# Substitutions in a minibinder against a DUF503 protein

The target was a DUF503 domain-containing protein from Cellvibrionaceae: MHLAILTLTFRLHGCSSLKEKRHRISGIKEKFSRVTSVAGCESHYHDSWQMCELSFVAISTTRKTVESSLTTIVNYAEKEMDAELLDHKMEWI

The starting design was an 88-residue helical minibinder: MREKIIRYIKKLRKGVKDNDSSEAERLRNHSFIQISALVVFFKIESDLSEEEKDKIDELLDKLEDSVDDKEKFLDSMDELLDYLGSLN

Backbone model:
Amino acid sequence: MHLAILTLTFRLHGCSSLKEKRHRISGIKEKFSRVTSVAGCESHYHDSWQMCELSFVAISTTRKTVESSLTTIVNYAEKEMDAELLDHKMEWI
Amino acid sequence: MREKIIRYIKKLRKGVKDNDSSEAERLRNHSFIQISALVVFFKIESDLSEEEKDKIDELLDKLEDSVDDKEKFLDSMDELLDYLGSLN
């Protein structure tokens, strides 16, 4: 059993409300909430319009599956979001 | 596997209990998603009744709803740990 946590930090350029923030981040949350053995949340900056931290945990019987699941999320965050990915960190537990 | 999950959730509980810093809410959020992933994995790998699965889901919902309050979160973790320990 392998478990890792991925922490993503974003800047949301031009975001002017929490409602807009939630709209910009809902796609990644919805997309990856349907992946078995992946859980995610907004983990920091809840009161900020222009900063966001999203965290995801993946668990699997193989390390490769955990890496693949979280790497897919990183790639989505880099390419598909109306947000600038400032940093990402993967921690094995 | 159940014993390993219980032991890990107890480790998370100690971290939550001991943290009153500005990072405390972040730690509770990280703890919740780790617990959720572990418990969903346990549900898939175990031969549980629908009633047992429903109870686990109820406890996870309660845990999620309590993230903003340290003492409620700790109490919800204890309810989950007690239930997991009672399974055969």

The site was a largely hydrophobic face of the target's β-sheet, bordered by loops. Binder helix 2 lay across it, running from a salt bridge between binder Arg26 and target Glu53 to the contacts of binder Phe41 near the target's N-terminus. Helix 1 reached one edge. All structures and binding effects described here were inferred by computation, and none was observed experimentally. Each mutant was compared with its parent, the best design at that point.

## The middle of helix 2

The I33M substitution changed a residue that rested on target Ala39, Gly40, Cys41, Ser55, Phe56 and Val57. With I33M, the binder was predicted to grip the target worse, and Ile33 stayed. The mutant could not be placed reliably, so its contacts were unknown. Flexible methionine may have fitted this shallow patch less snugly than branched isoleucine.

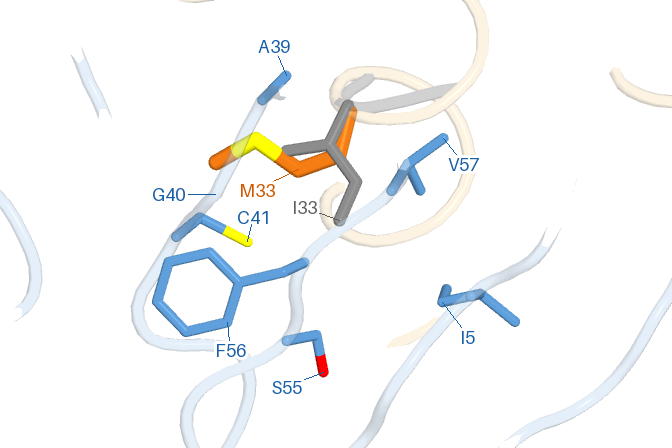
I33M is overlaid on the parent's pose near target Gly40, Cys41 and Val57, with the old side chain gray, the new one orange and target residues blue. Here and below, any dashes link polar atoms that lie close in one sampled model; the discussion ignores those that don't recur across predictions.

A37G removed the methyl group that the binder set against target Val57. Introducing it lowered predicted binding, and the mutant was dropped. No dependable binding geometry emerged. Glycine probably cost both a small hydrophobic contact and some helix stability.

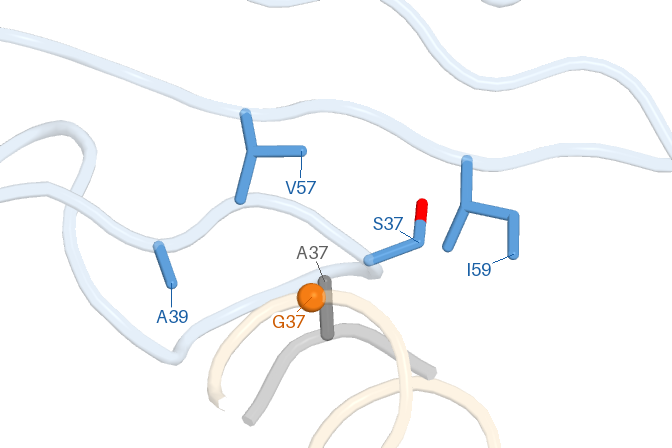
A37G is shown with target Ala39, Val57 and Ile59.

I33Y put an aromatic ring where isoleucine spanned the target strands bearing Gly40 and Val57. Once it was introduced, the design became a much weaker binder in the prediction, and the parent was retained. The model settled on no clear placement. Tyrosine was likely too bulky for the space between helix and sheet.

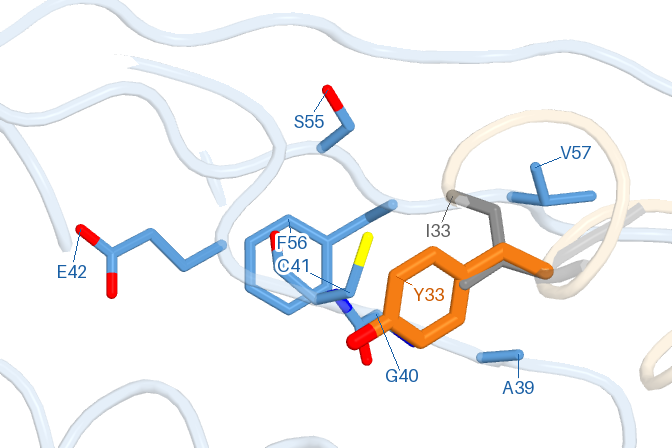
I33Y is overlaid on the parent's pose beside target Gly40, Cys41, Glu42 and Val57.

## Along the face of helix 2

Q34Y+F41T+I44L altered Gln34, which lay against target Val57 and Ile93; Phe41, which covered target Met1, Ile59 and Thr61; and Ile44, which grazed target Thr36 and Ser37. With these substitutions, the modelled grip was worse, and none was kept. The complex was too uncertain to read. Losing the phenylalanine ring was a plausible cause, but its effect could not be separated from the others.

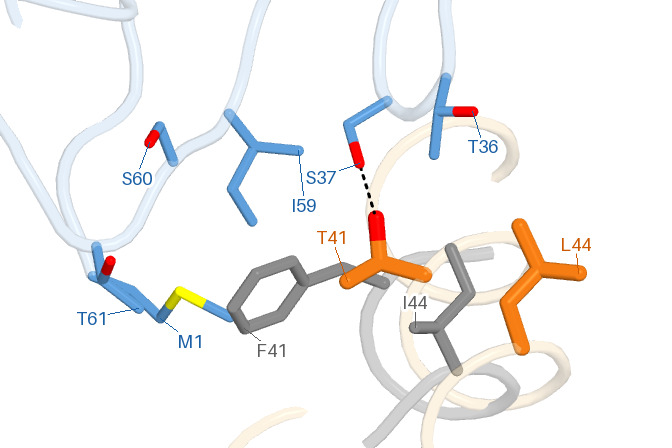
F41T and I44L are shown with target Met1, Thr36, Ile59 and Thr61.

N29F+Q34K+S36V replaced Asn29, which met target Cys41 and Ser43, along with Gln34 on target Val57 and Ile93, and Ser36 at the fringe of target Ala39. Introducing the set sharply lowered computed binding, so it was discarded. There was no trustworthy pose to inspect. A charge beside hydrophobic residues or a β-branched valine within the helix might have contributed, though no single substitution could be blamed.

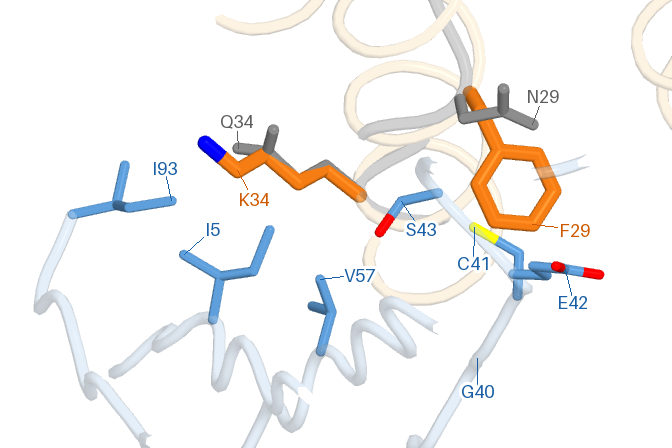
N29F and Q34K are overlaid on the parent's pose near target Cys41, Ser43, Val57 and Ile93.

I44Q placed a polar amide where isoleucine skimmed target Thr36 and Ser37. Once it was introduced, the binder was predicted to be neither tighter nor weaker, and the parent stood. Glutamine brushed the same residues, suggesting that this position contributed little. Binder Gln34 lost its packing on target Val57, as did binder Leu38 on target Ile59, without evident cost.

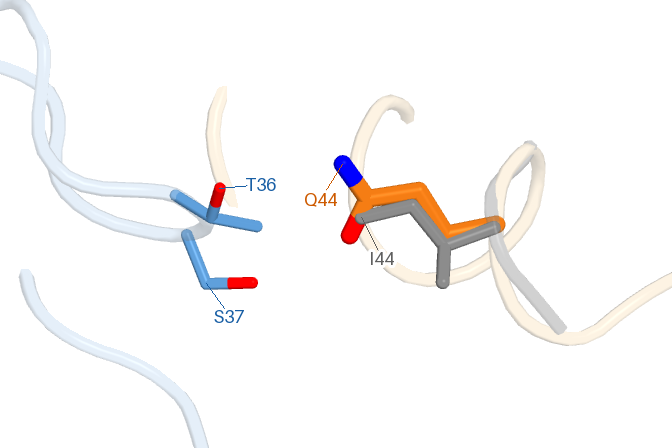
I44Q is shown beside target Thr36 and Ser37.

N29Y exchanged the small amide over target Cys41 and Ser43 for a phenol ring. With N29Y, the binder was predicted to grip the target far better, and this mutant became the parent. Tyr29 kept both contacts and also reached target His46 in a loop, while binder Gln34 slipped off target Val57. The ring probably helped by covering surface beyond the reach of asparagine. The earlier Phe29 had come with other substitutions, which may have masked a similar benefit.

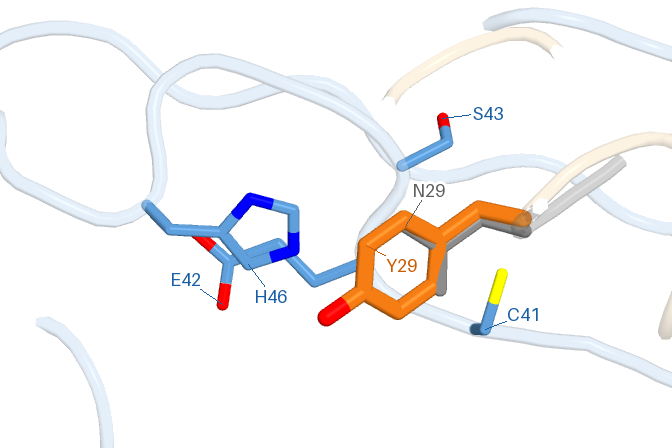
N29Y is shown with target Cys41, Ser43 and His46.

I33V trimmed one carbon from the side chain seated on target Ala39 to Cys41 and Ser55 to Val57. Introducing it greatly lowered predicted binding, and it was not kept. The mutant had no well-defined position on the target. Valine preserved β-branching, so branching alone was apparently insufficient. Together with methionine and tyrosine, it suggested a patch sensitive to both size and shape.

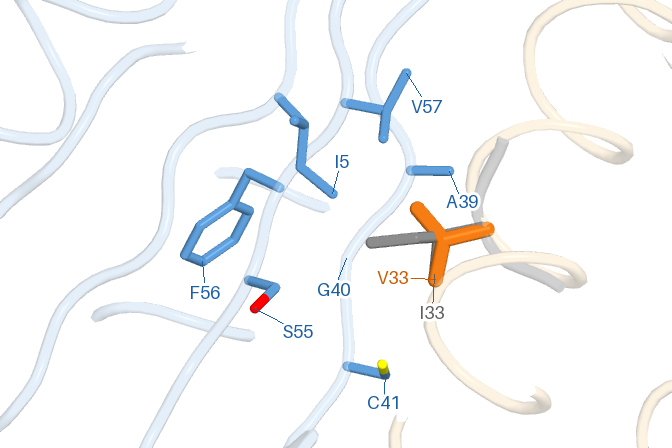
I33V is overlaid on the parent's pose among target Ala39, Cys41, Ser55 and Val57.

## Around the target's N-terminus

F41H put a more polar ring in place of Phe41, which in this parent leaned on target Met1 and Ile59. Once it was introduced, computed affinity stayed about the same, and Phe41 was retained. Histidine met the same partners, and binder Ile33 gained a contact with target Ile5. A flat ring of either polarity seemed adequate here.

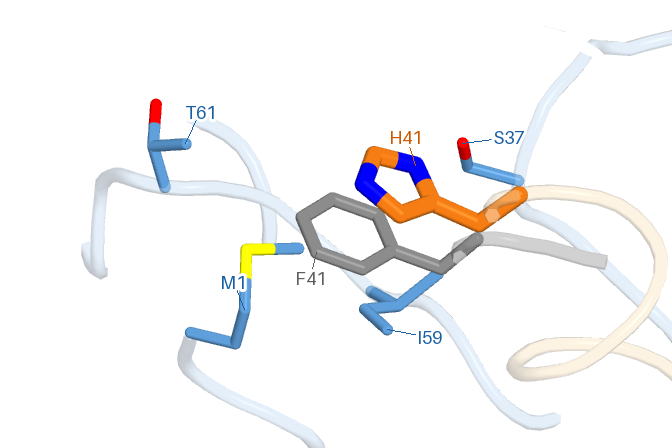
F41H is shown with target Met1, Ile59 and Thr61.

Y8K, in helix 1, replaced a tyrosine that rested on target Ile93. With Y8K, the binder gripped the target far better in the model, and the substitution joined N29Y in the parent. Lys8 lay against target Met1 instead, and binder Phe41 picked up target Ser60. No salt bridge appeared for the lysine. Its slender, flexible chain may have let this edge of the binder settle more closely.

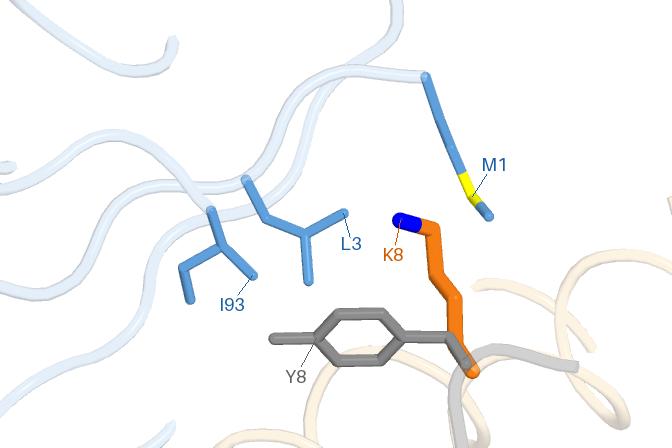
Y8K is shown with target Met1, Leu3 and Ile93.

## The Ser55 patch and the Thr36 loop of the target

D18E+H30L+V40K changed Asp18, which had no lasting target contact; His30, which touched target Ile5 and hydrogen-bonded to target Ser55; and Val40, which just reached target Thr36. Introducing them left predicted binding intact, and the parent was unchanged. Glu18 still lacked a steady partner, Leu30 only brushed target Ile5, Ser43 and Ser55, and Lys40 grazed target Ser33 and Val38. The contacts did not explain why losing the hydrogen bond carried no net cost.

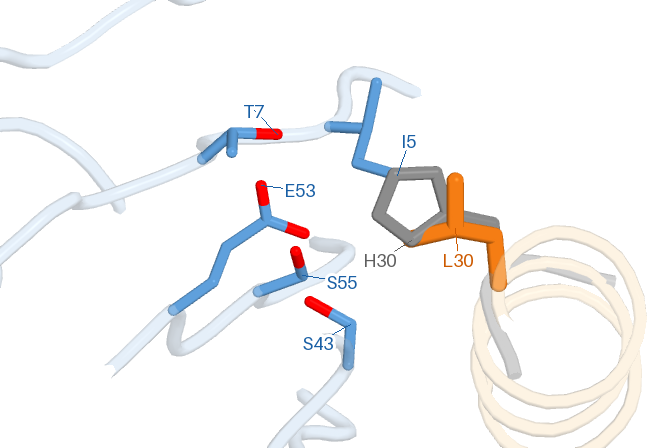
H30L is shown with target Ile5, Ser43 and Ser55.

I44F enlarged a side chain that made only glancing contact with target Thr36. Once it was introduced, the design was expected to bind neither more tightly nor more weakly, and it was set aside. Phe44 packed against that threonine, while binder Phe41 lost target Ser60. The changes may have cancelled, or packing on this loop may simply have been worth little.

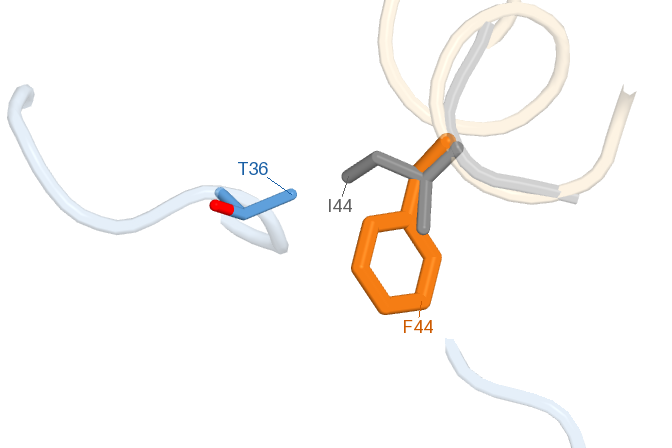
I44F is shown beside target Thr36.

H30M, made alone, replaced the histidine that contacted target Ile5 and hydrogen-bonded to target Ser55. With H30M, the predicted grip was worse, so His30 stayed. Methionine packed on both residues but formed no hydrogen bond. That loss may have mattered, although the Leu30 mutant had also lacked the bond. Either leucine suited the space better than methionine, or its accompanying substitutions had compensated.

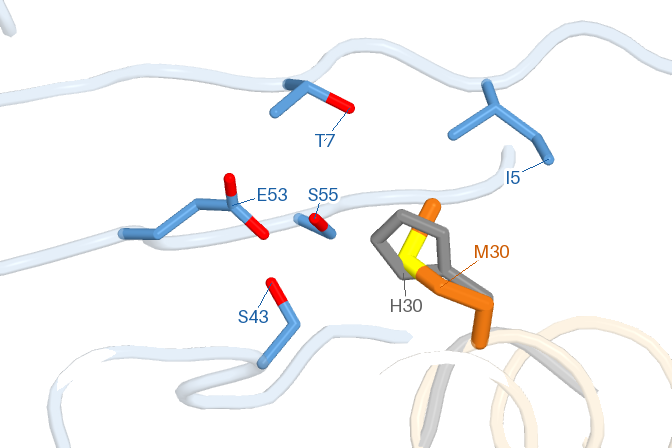
H30M is shown with target Ile5, Thr7 and Ser55.

## The rim of the interface

L38M+I44M+L80I altered Leu38, which now sat on target Met1 and Leu3; Ile44, at the margin of target Thr36; and Leu80 in helix 4, which had no stable target contact. Introducing them raised predicted binding, and all were carried forward. Met38 packed on target Leu3 alone, Met44 still only grazed the threonine, and Ile80 gained no partner. These contacts did not account for the improvement. A subtler fit or altered packing within the binder was possible, but no single substitution could take the credit.

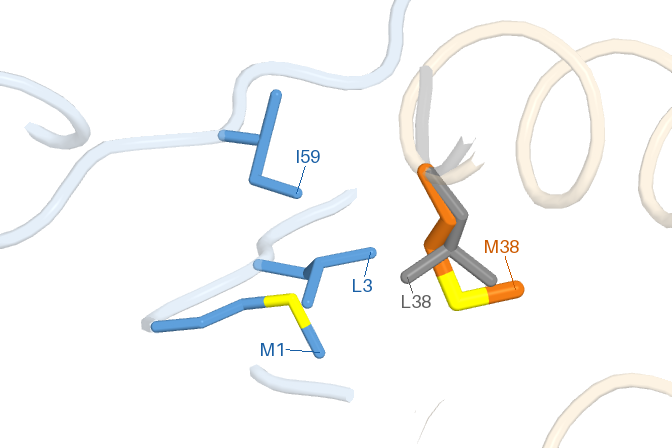
L38M is shown with target Met1, Leu3 and Ile59.

K8W put a large aromatic where lysine lay against target Met1. Once it was introduced, the design became a weaker binder in the model, and Lys8 was kept. Trp8 rested on target Ile93, as tyrosine had, and binder Lys4 lost its contact with target Met1. Both aromatics thus chose the same partner and fared worse than lysine, suggesting that helix 1 was better placed against target Met1.

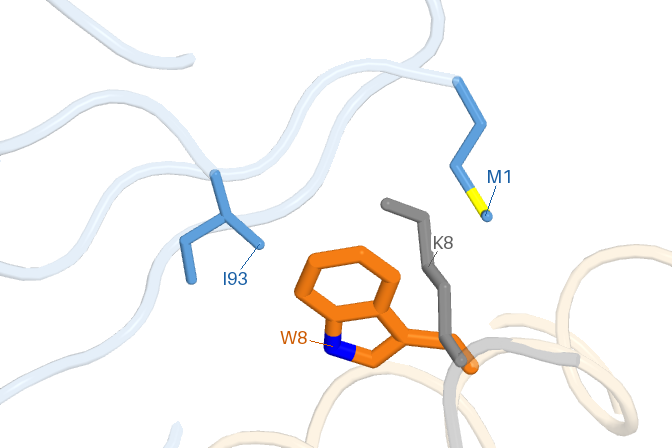
K8W is shown with target Met1 and Ile93.

M44Q swapped the methionine that skimmed target Thr36 for a polar residue of similar length. With M44Q, the binder was predicted to grip the target about the same, and Met44 remained. Glutamine lightly touched target Thr36 and Ser37, again consistent with a tolerant peripheral position.

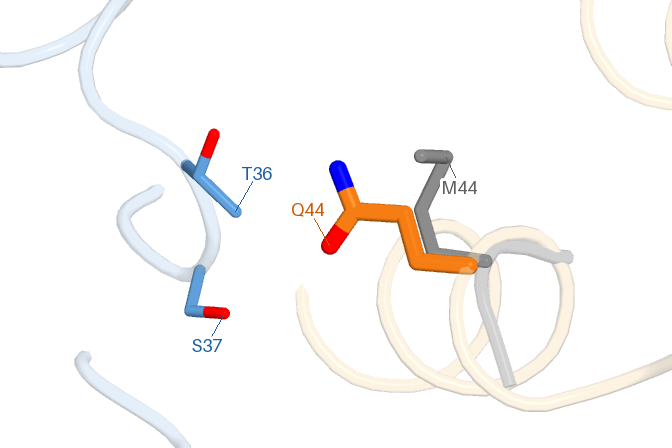
M44Q is shown beside target Thr36 and Ser37.

## The interface as a whole

The best design carried Y8K+N29Y+L38M+I44M+L80I. It had a confidently modelled interface and was predicted to bind far better than the starting design.

Its sequence was: MREKIIRKIKKLRKGVKDNDSSEAERLRYHSFIQISAMVVFFKMESDLSEEEKDKIDELLDKLEDSVDDKEKFLDSMDEILDYLGSLN

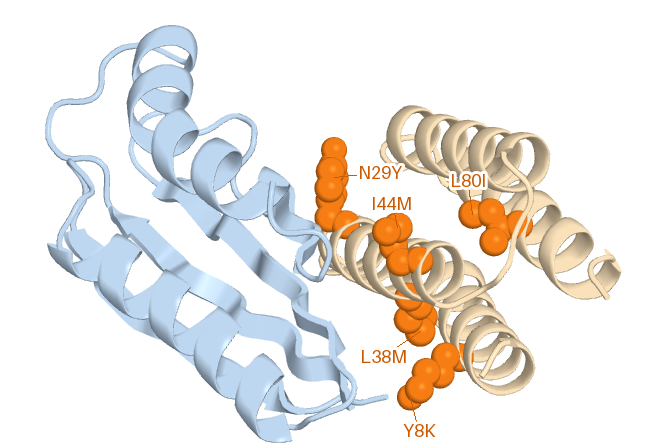
The final complex is shown with the target pale blue, the binder pale orange and the side chains that differ from the start as orange spheres.

Against this target, the predictions favored a helix fitted closely to the sheet, with binder Ile33 on the patch around target Gly40 and binder Ala37 on target Val57. Toward one end, they favored Tyr29 reaching target His46, and His30 over methionine at target Ser55. Binder Arg26 kept its salt bridge to target Glu53 but was never varied. Toward the other end, a ring at binder position 41, either phenylalanine or histidine, covered target Met1 and Ile59. Binder Met38 on target Leu3 was supported only as part of a combination.

In helix 1, the predictions preferred lysine at position 8, which joined binder Lys4 and Ile5 around target Met1. Binder position 44 accepted polar and hydrophobic side chains alike. The binder changes to avoid were methionine, tyrosine or valine at 33, glycine at 37 and a bulky aromatic at 8.